# Tuning a minibinder against a nuclear transport factor 2 family protein

Our target was a nuclear transport factor 2 family protein from Pseudomonadota.

Target sequence: MTDLIKADFGIRQCHARFADAVWRQDAASFAGCFAEHGEWKIAGMHFAGRGKIEEAFGQLVGRCTRVHLVTGLPMLAVEGVEVLGRSSMTEFAWMPDGTQAISIGMYHDRYVEEAGQWLFRERFWSFKYRGPIDLSAELAPTPDYGVFPERPAPDEQTYVRKA

Starting minibinder: SEALEFFRFLLKQRAKQGAKVMRSKLEAAIEDGDDVEEVYEEAKEILEDSFEGEKEMFIAFADDDDDDIEEIYEEILEELEERLEEVLEEVT

Predicted starting complex, target first:
């Protein structure tokens, strides 16, 4: 029987790594959030295995100039040695063609522990909304903070306006 | 299929958004005294490249027949071009 309290910590870290990999557009870190044979189901497509997921991420997210996720806390339930989850997610995307999109939906997840790490065995996305949002204000030049736990220099500005 | 339905939905929505983006760019070009026709052709090319990239992604990853994906792409690319021409006429 899976200890949900211990699993919860690992699972919440998995969600955090997923969101961090997306905004940094780090395909390897994104795929590393999935189990070796994990599955990602989105937009009527099915990506099985880390290699395919990494490739798909590169094409899906790499077509955006910037992506930002807001992740809801997952509701969790134990199922044998696995854990099931449901969480909301909102994605803001900016495209090179000047269009913008917000995606609002739900993930239904299945988590497993591999080599002491909790990972997505399956992520299933269901859209609640996909459409425009006005994000036309100029984006701040935000530093790449690197792979966590890398962090900004102590004297780095928290917001840099154009000059 | 679900992938085909989503692809159609995505492109239709992007065509509508693309027209709004074009209008904004043309209005700014007029206000700034820029070459409106040059701005139009550049923005149109970027939008069309975006549509083609989306098609290529679905061809690469969706299980559907390439011909079905191509048919949707051609239909909505034509819709995009019509919308863009309408915008150009309205602002000029």
């Amino acid at each position: 029987m899976t200890d949900l309290i211990k699993a919860d910590f690992g699972i919440r870290q998995c969600h955090a790594r997923f969101a961090d990999a997306v905004w940094r557009q780090d395909a390897a870190s994104f795929a590393g959030c999935f189990a070796e044979h994990g599955e990602w189901k989105i937009a009527g497509m099915h990506f099985a295995g880390r290699g395919k997921i990494e490739e798909a991420f590169g094409q899906l997210v790499g077509r955006c100039t910037r992506v930002h996720l807001v992740t809801g806390l997952p509701m969790l339930a134990v199922e044998g040695v696995e854990v099931l989850g449901r969480s909301s997610m909102t994605e803001f995307a900016w495209m090179p063609d000047g269009t913008q999109a917000i995606s609002i939906g739900m993930y239904h997840d299945r988590y497993v522990e591999e080599a002491g790490q909790w990972l997505f065995r399956e992520r299933f996305w269901s859209f609640k909304y996909r459409g425009p949002i006005d994000l036309s204000a100029e984006l701040a030049p935000t530093p790449d903070y690197g792979v966590f736990p890398e962090r900004p220099a102590p004297d780095e500005q928290t917001y840099v306006r154009k000059a | 299929s679900e992938a085909l339905e989503f692809f159609r939905f995505l492109l239709k929505q992007r065509a509508k958004q693309g027209a709004k983006v074009m209008r904004s760019k043309l209005e700014a070009a007029i206000e700034d005294g820029d070459d409106v026709e040059e701005v139009y052709e550049e923005a149109k090319e970027i939008l069309e490249d975006s549509f083609e990239g989306e098609k290529e992604m679905f061809i690469a990853f969706a299980d559907d027949d390439d011909d079905d994906i191509e048919e949707i792409y051609e239909e909505i690319l034509e819709e995009l071009e019509e919308r863009l021409e309408e915008v150009l006429e309205e602002v000029t």

Every structure and every effect on binding here was predicted by computation, and none was measured.

## 1. Q17→S and E54→D

Together, binder mutations Q17→S and E54→D were a predicted gain for binding. In helix 1, Q17 had rested against target T99 and P132 and hydrogen-bonded to the backbone of Q100, while the smaller serine kept only T99. In helix 2, E54 had lacked a steady partner, but D54 formed a salt bridge with target R63. Binder R14 also came near that arginine, a potentially repulsive pairing.

The salt bridge was a tempting explanation, though we could not separate the two mutations. This mutant became the template, the best design so far and the basis for further changes.

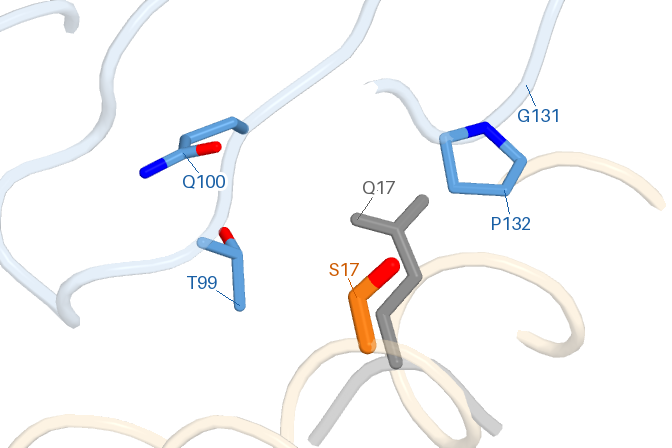
Binder Q17→S, with the old side chain in gray, the new one in orange, and target T99, Q100, G131 and P132 in blue. Throughout, dashed lines are the polar contacts of just the one model drawn; the text counts only contacts that most of the models share.

## 2. K20→R

The short version for K20→R: likely no change in predicted binding. The helix 1 lysine had no consistent target contact, and arginine only grazed target P132. Exchanging one long, positive side chain for another at the edge of the interface apparently mattered little, so the template kept K20.

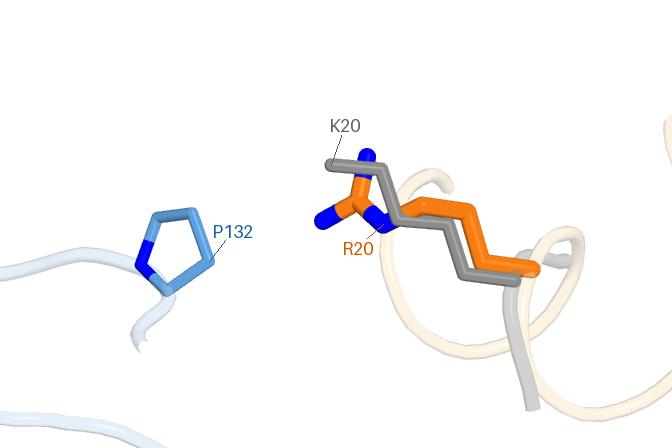
Binder K20→R, shown with target P132.

## 3. L10→Y and F61→L

What happened to predicted binding with L10→Y and F61→L was that it went up. In helix 1, L10 had scarcely reached target R130, whereas tyrosine settled against it. An aromatic ring offers a broad face to an arginine, which may have helped.

In helix 2, F61 had touched target F47, K52, E55, A56 and Q59. Leucine gave up the charged K52 and E55 and picked up L60, suggesting a fit more focused on the hydrophobic part of that patch. Elsewhere, binder Q13 met target G131, binder R14 hydrogen-bonded to target T99, and binder S17 bonded to the backbone of target Q100. Neither mutation could claim the credit alone, and both entered the template.

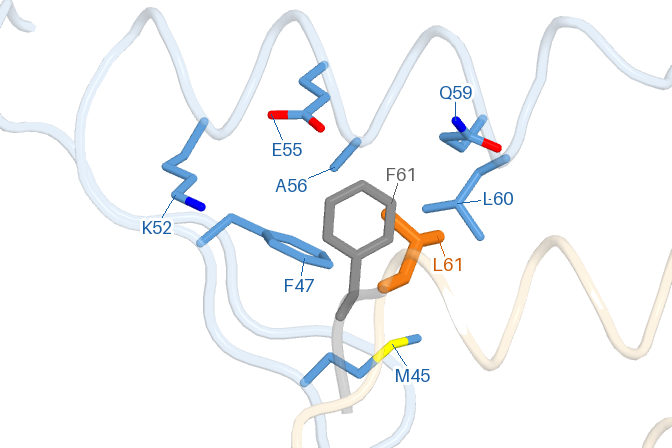
Binder F61→L, shown with target M45, F47, K52, E55, A56, Q59 and L60.

## 4. L61→S and A62→K

L61→S with A62→K left us with a far weaker binder in the prediction. Leucine had nestled among target F47, A56, Q59 and L60, while serine reached only M45 and F47. In the adjoining binder loop, A62 had brushed target M45, and lysine found no steady partner. Binder S17 also lost its hydrogen bond to target Q100.

A small polar side chain probably covered this hydrophobic patch poorly, although the lysine may have contributed too. We kept neither mutation.

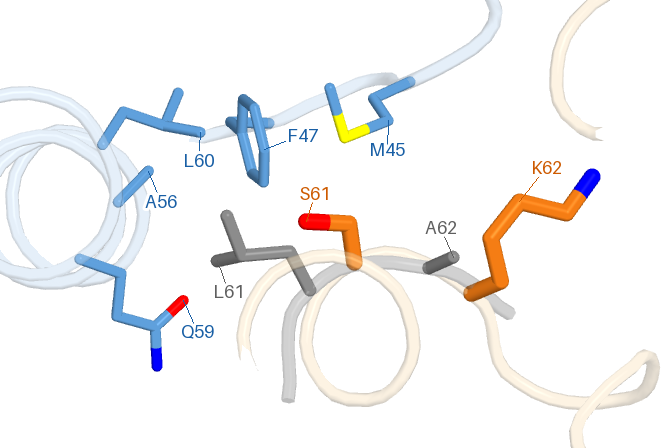
Binder L61→S and A62→K, shown with target M45, F47, A56, Q59 and L60.

## 5. K20→R

From what the model said, K20→R likely had no effect on binding in the updated template either. This time arginine lay against target P132, where lysine had made no stable contact. So a new contact did not automatically bring a benefit, and the template was unchanged.

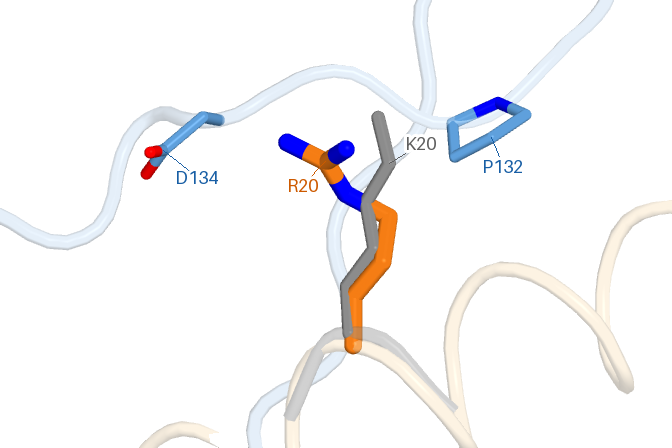
Binder K20→R, shown with target P132 and D134.

## 6. F6→I and A60→T

The pair F6→I and A60→T was a predicted loss for binding. In helix 1, isoleucine kept both of phenylalanine's partners, target A43 and F127. In helix 2, threonine made fuller contact with target Q59 than alanine had. Binder F9 even gained a contact with target F127.

The contacts alone did not explain the loss. Perhaps the ring at position 6 fitted better, or perhaps two β-branched residues strained their helices. The template retained F6 and A60.

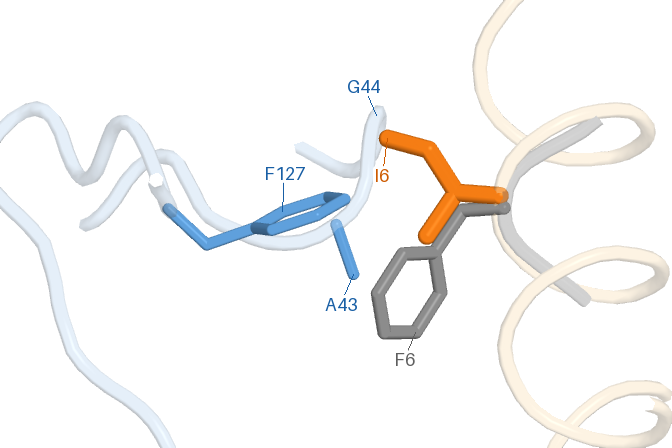
Binder F6→I, shown with target A43, G44 and F127.

## 7. R14→H

The short version for R14→H: likely better binding, as modelled. This helix 1 arginine had been in mixed company. It touched target M95, formed a salt bridge with D97 and hydrogen-bonded to T99, but it also sat near the target's positive R63.

Histidine hydrogen-bonded to both target D97 and T99 and leaned on T99. Being shorter and mostly neutral, it plausibly satisfied that polar site while avoiding the repulsion. Here a single mutation earned the credit, even though it gave up a salt bridge. H14 joined the template.

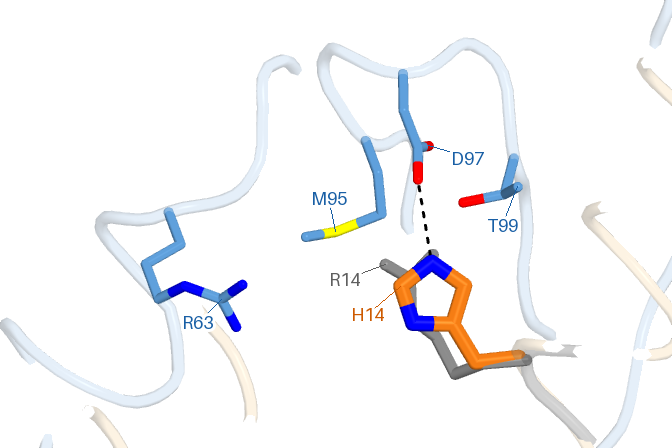
Binder R14→H, shown with target R63, M95, D97 and T99.

## 8. A3→N and D54→E

With A3→N and D54→E, predicted binding went down sharply. Near the start of helix 1, A3 had sat against target G44. Asparagine kept that contact and added a hydrogen bond to the glycine's backbone, while binder E2 lost its own contact there. At binder position 54, glutamate preserved the salt bridge with target R63. The backbone of binder G53 also bonded to R63, and binder L61 reached target M45.

Little in those contacts accounted for so large a drop. Asparagine may have been too bulky for a close approach to glycine, or the longer acid may have bridged less comfortably. The template kept A3 and D54.

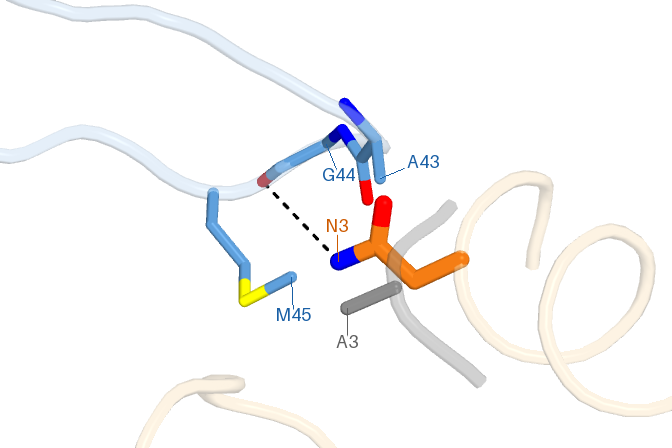
Binder A3→N, shown with target A43, G44 and M45.

## 9. Q13→S

Q13→S left the design about as good a binder, by prediction. The helix 1 glutamine had rested on target G131, while serine only skimmed R130, G131 and P132. Since shortening the side chain cost nothing evident, that contact probably contributed little. Q13 stayed in the template.

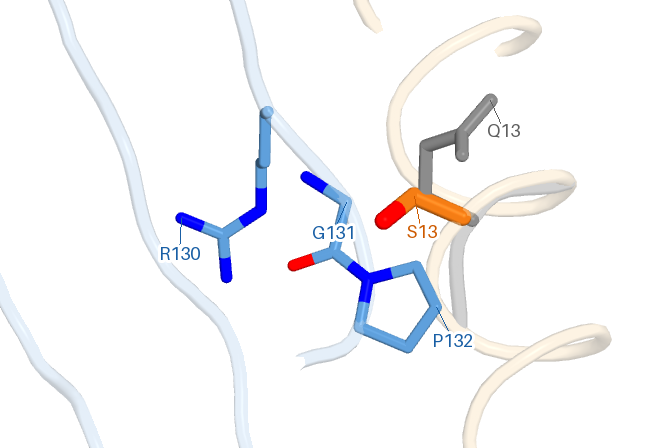
Binder Q13→S, shown with target R130, G131 and P132.

## 10. F7→M and Q13→S

According to the model, F7→M with Q13→S likely had no effect on binding. Position 7, in helix 1, had no steady target contact as either phenylalanine or methionine. S13 again traded glutamine's contact with target G131 for glancing ones with R130, G131 and P132. Because Q13→S had been neutral alone, methionine also appeared to be tolerated. Neither was carried forward.

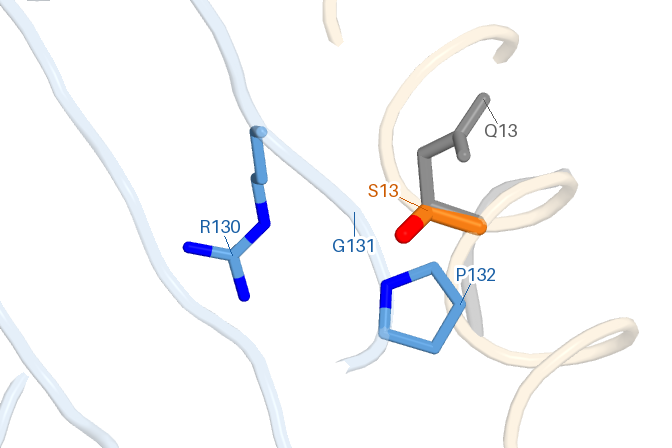
Binder Q13→S in the double mutant, shown with target R130, G131 and P132.

## 11. E2→Q and A60→P

E2→Q with A60→P was a computed loss for binding. In helix 1, glutamine lay against target G44 as glutamate had. In helix 2, proline brushed target Q59 as alanine had, and binder F58 gained a contact with target M45.

The contacts offered no explanation. Proline lacks the backbone hydrogen that helices use for bonding, so it may have unsettled the turn carrying binder L61. Removing the charge at position 2 remained another possible cause. The template stood.

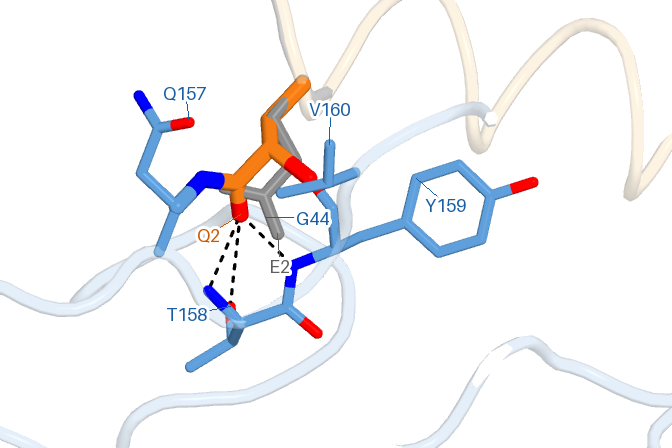
Binder E2→Q, with the old binder laid onto the new pose, shown with target G44, Q157, T158, Y159 and V160.

## 12. L61→R

The short version for L61→R: likely much worse binding, by the model's account. Arginine retained leucine's contacts with target F47, A56 and Q59, and it added a salt bridge with E55 and a hydrogen bond to Q59. But it lost target L60, and binder M57 lost touch with target R63.

This mutant isolated position 61. The new polar interactions presumably could not repay the cost of replacing a hydrophobic side chain with a charge in a largely nonpolar patch. That reading also fitted the earlier mutant with serine here. We kept L61.

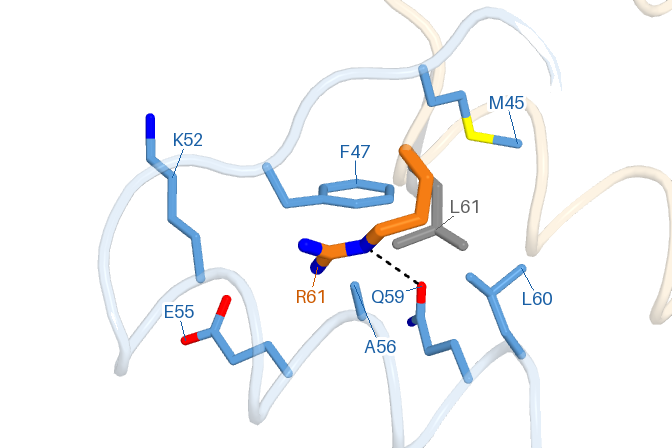
Binder L61→R, shown with target M45, F47, K52, E55, A56, Q59 and L60.

## 13. F9→I and K20→R

What happened to predicted binding with F9→I and K20→R was that it stayed put. In helix 1, F9 had leaned on target R130, and isoleucine met F127 instead, while binder Q13 picked up R130. Binder K20 lay against target P132 in this template, and arginine made only light contact with P132, I133 and D134. These exchanges seemed to balance, and the template did not change.

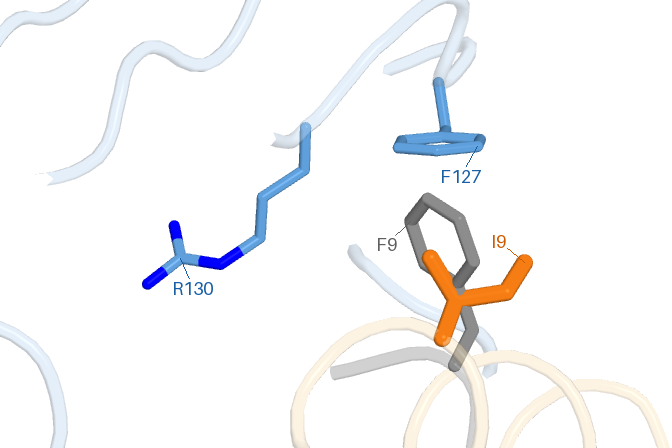
Binder F9→I, shown with target F127 and R130.

## 14. S50→G

S50→G left the design a stronger predicted binder. In helix 2, serine had touched and hydrogen-bonded to target D97, while its backbone bonded to target R63. Glycine kept only faint contact with either.

The lost contacts did not explain a gain, and glycine usually makes helices less stable. One possibility was that removing the side chain eased crowding around target D97, which already had binder H14 as a partner. G50 entered the template.

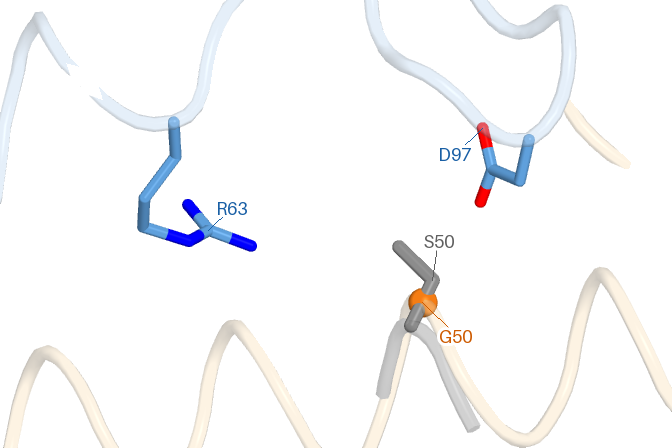
Binder S50→G, shown with target R63 and D97.

## 15. V21→I and L61→I

From what the model said, V21→I with L61→I likely diminished binding. In helix 1, I21 touched target G98 and T99, just as valine had. In helix 2, I61 kept leucine's partners, target M45, F47, A56, Q59 and L60. Farther away, binder F9 lost its contact with target F127.

With the same partners at both sites, shape was a plausible cause: either extra bulk at position 21 or branching closer to the backbone at position 61. We kept neither mutation.

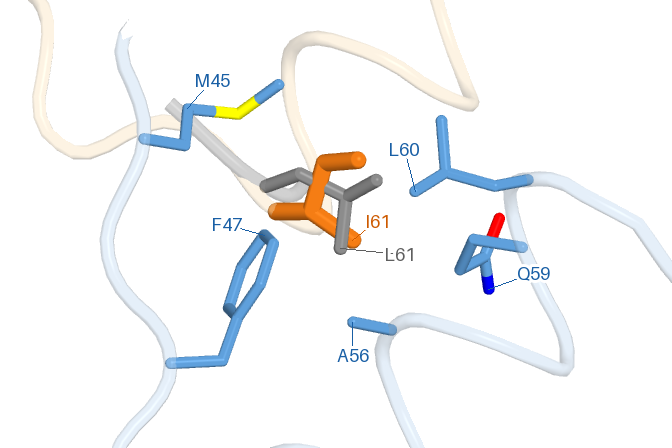
Binder L61→I, shown with target M45, F47, A56, Q59 and L60.

## The final design and what this target wanted

The best design overall was mutant 14, carrying L10→Y, R14→H, Q17→S, S50→G, E54→D and F61→L. It was predicted to bind far better than the starting design, and its interface was modelled with confidence.

Final sequence: SEALEFFRFYLKQHAKSGAKVMRSKLEAAIEDGDDVEEVYEEAKEILEDGFEGDKEMFIALADDDDDDIEEIYEEILEELEERLEEVLEEVT

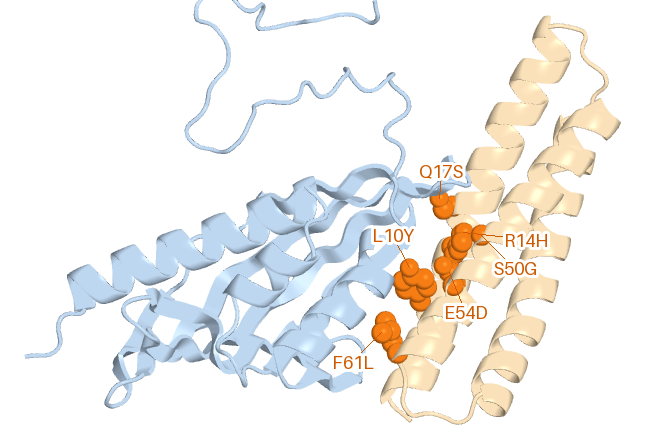
The whole final complex, with the target in pale blue, the binder in pale orange, and side chains that differ from the start as orange spheres.

So what did the predictions favor? On binder helix 2, they favored leucine at position 61, covering target M45, F47, A56, Q59 and L60 with support from binder M57 and F58. Arginine there was very costly, and mutants containing serine or isoleucine also fell behind, although each carried a second mutation. Binder D54 supplied an acidic partner for target R63.

Around target D97 and T99, the predictions preferred histidine to arginine at binder position 14, and glycine to serine at position 50. These were the only gains traced to single mutations. Binder V21, I46 and L47 provided nonpolar contacts along target residues 97 to 99, and the small, polar binder S17 bonded to the backbone of target Q100.

Toward the start of helix 1, the favored binder placed a small A3 against target G44, and aromatic F6, F9 and Y10 across target A43, F127 and R130. Binder positions 7, 9, 13 and 20 tolerated the substitutions tried.

The predictions argued against positive charge at binder positions 14 and 61. More tentatively, since these came in pairs, they argued against asparagine at 3, isoleucine at 6, and threonine or proline at 60. Above all, they seemed to favor well-fitted hydrophobic contacts and compatible neighboring charges over simply adding hydrogen bonds and salt bridges.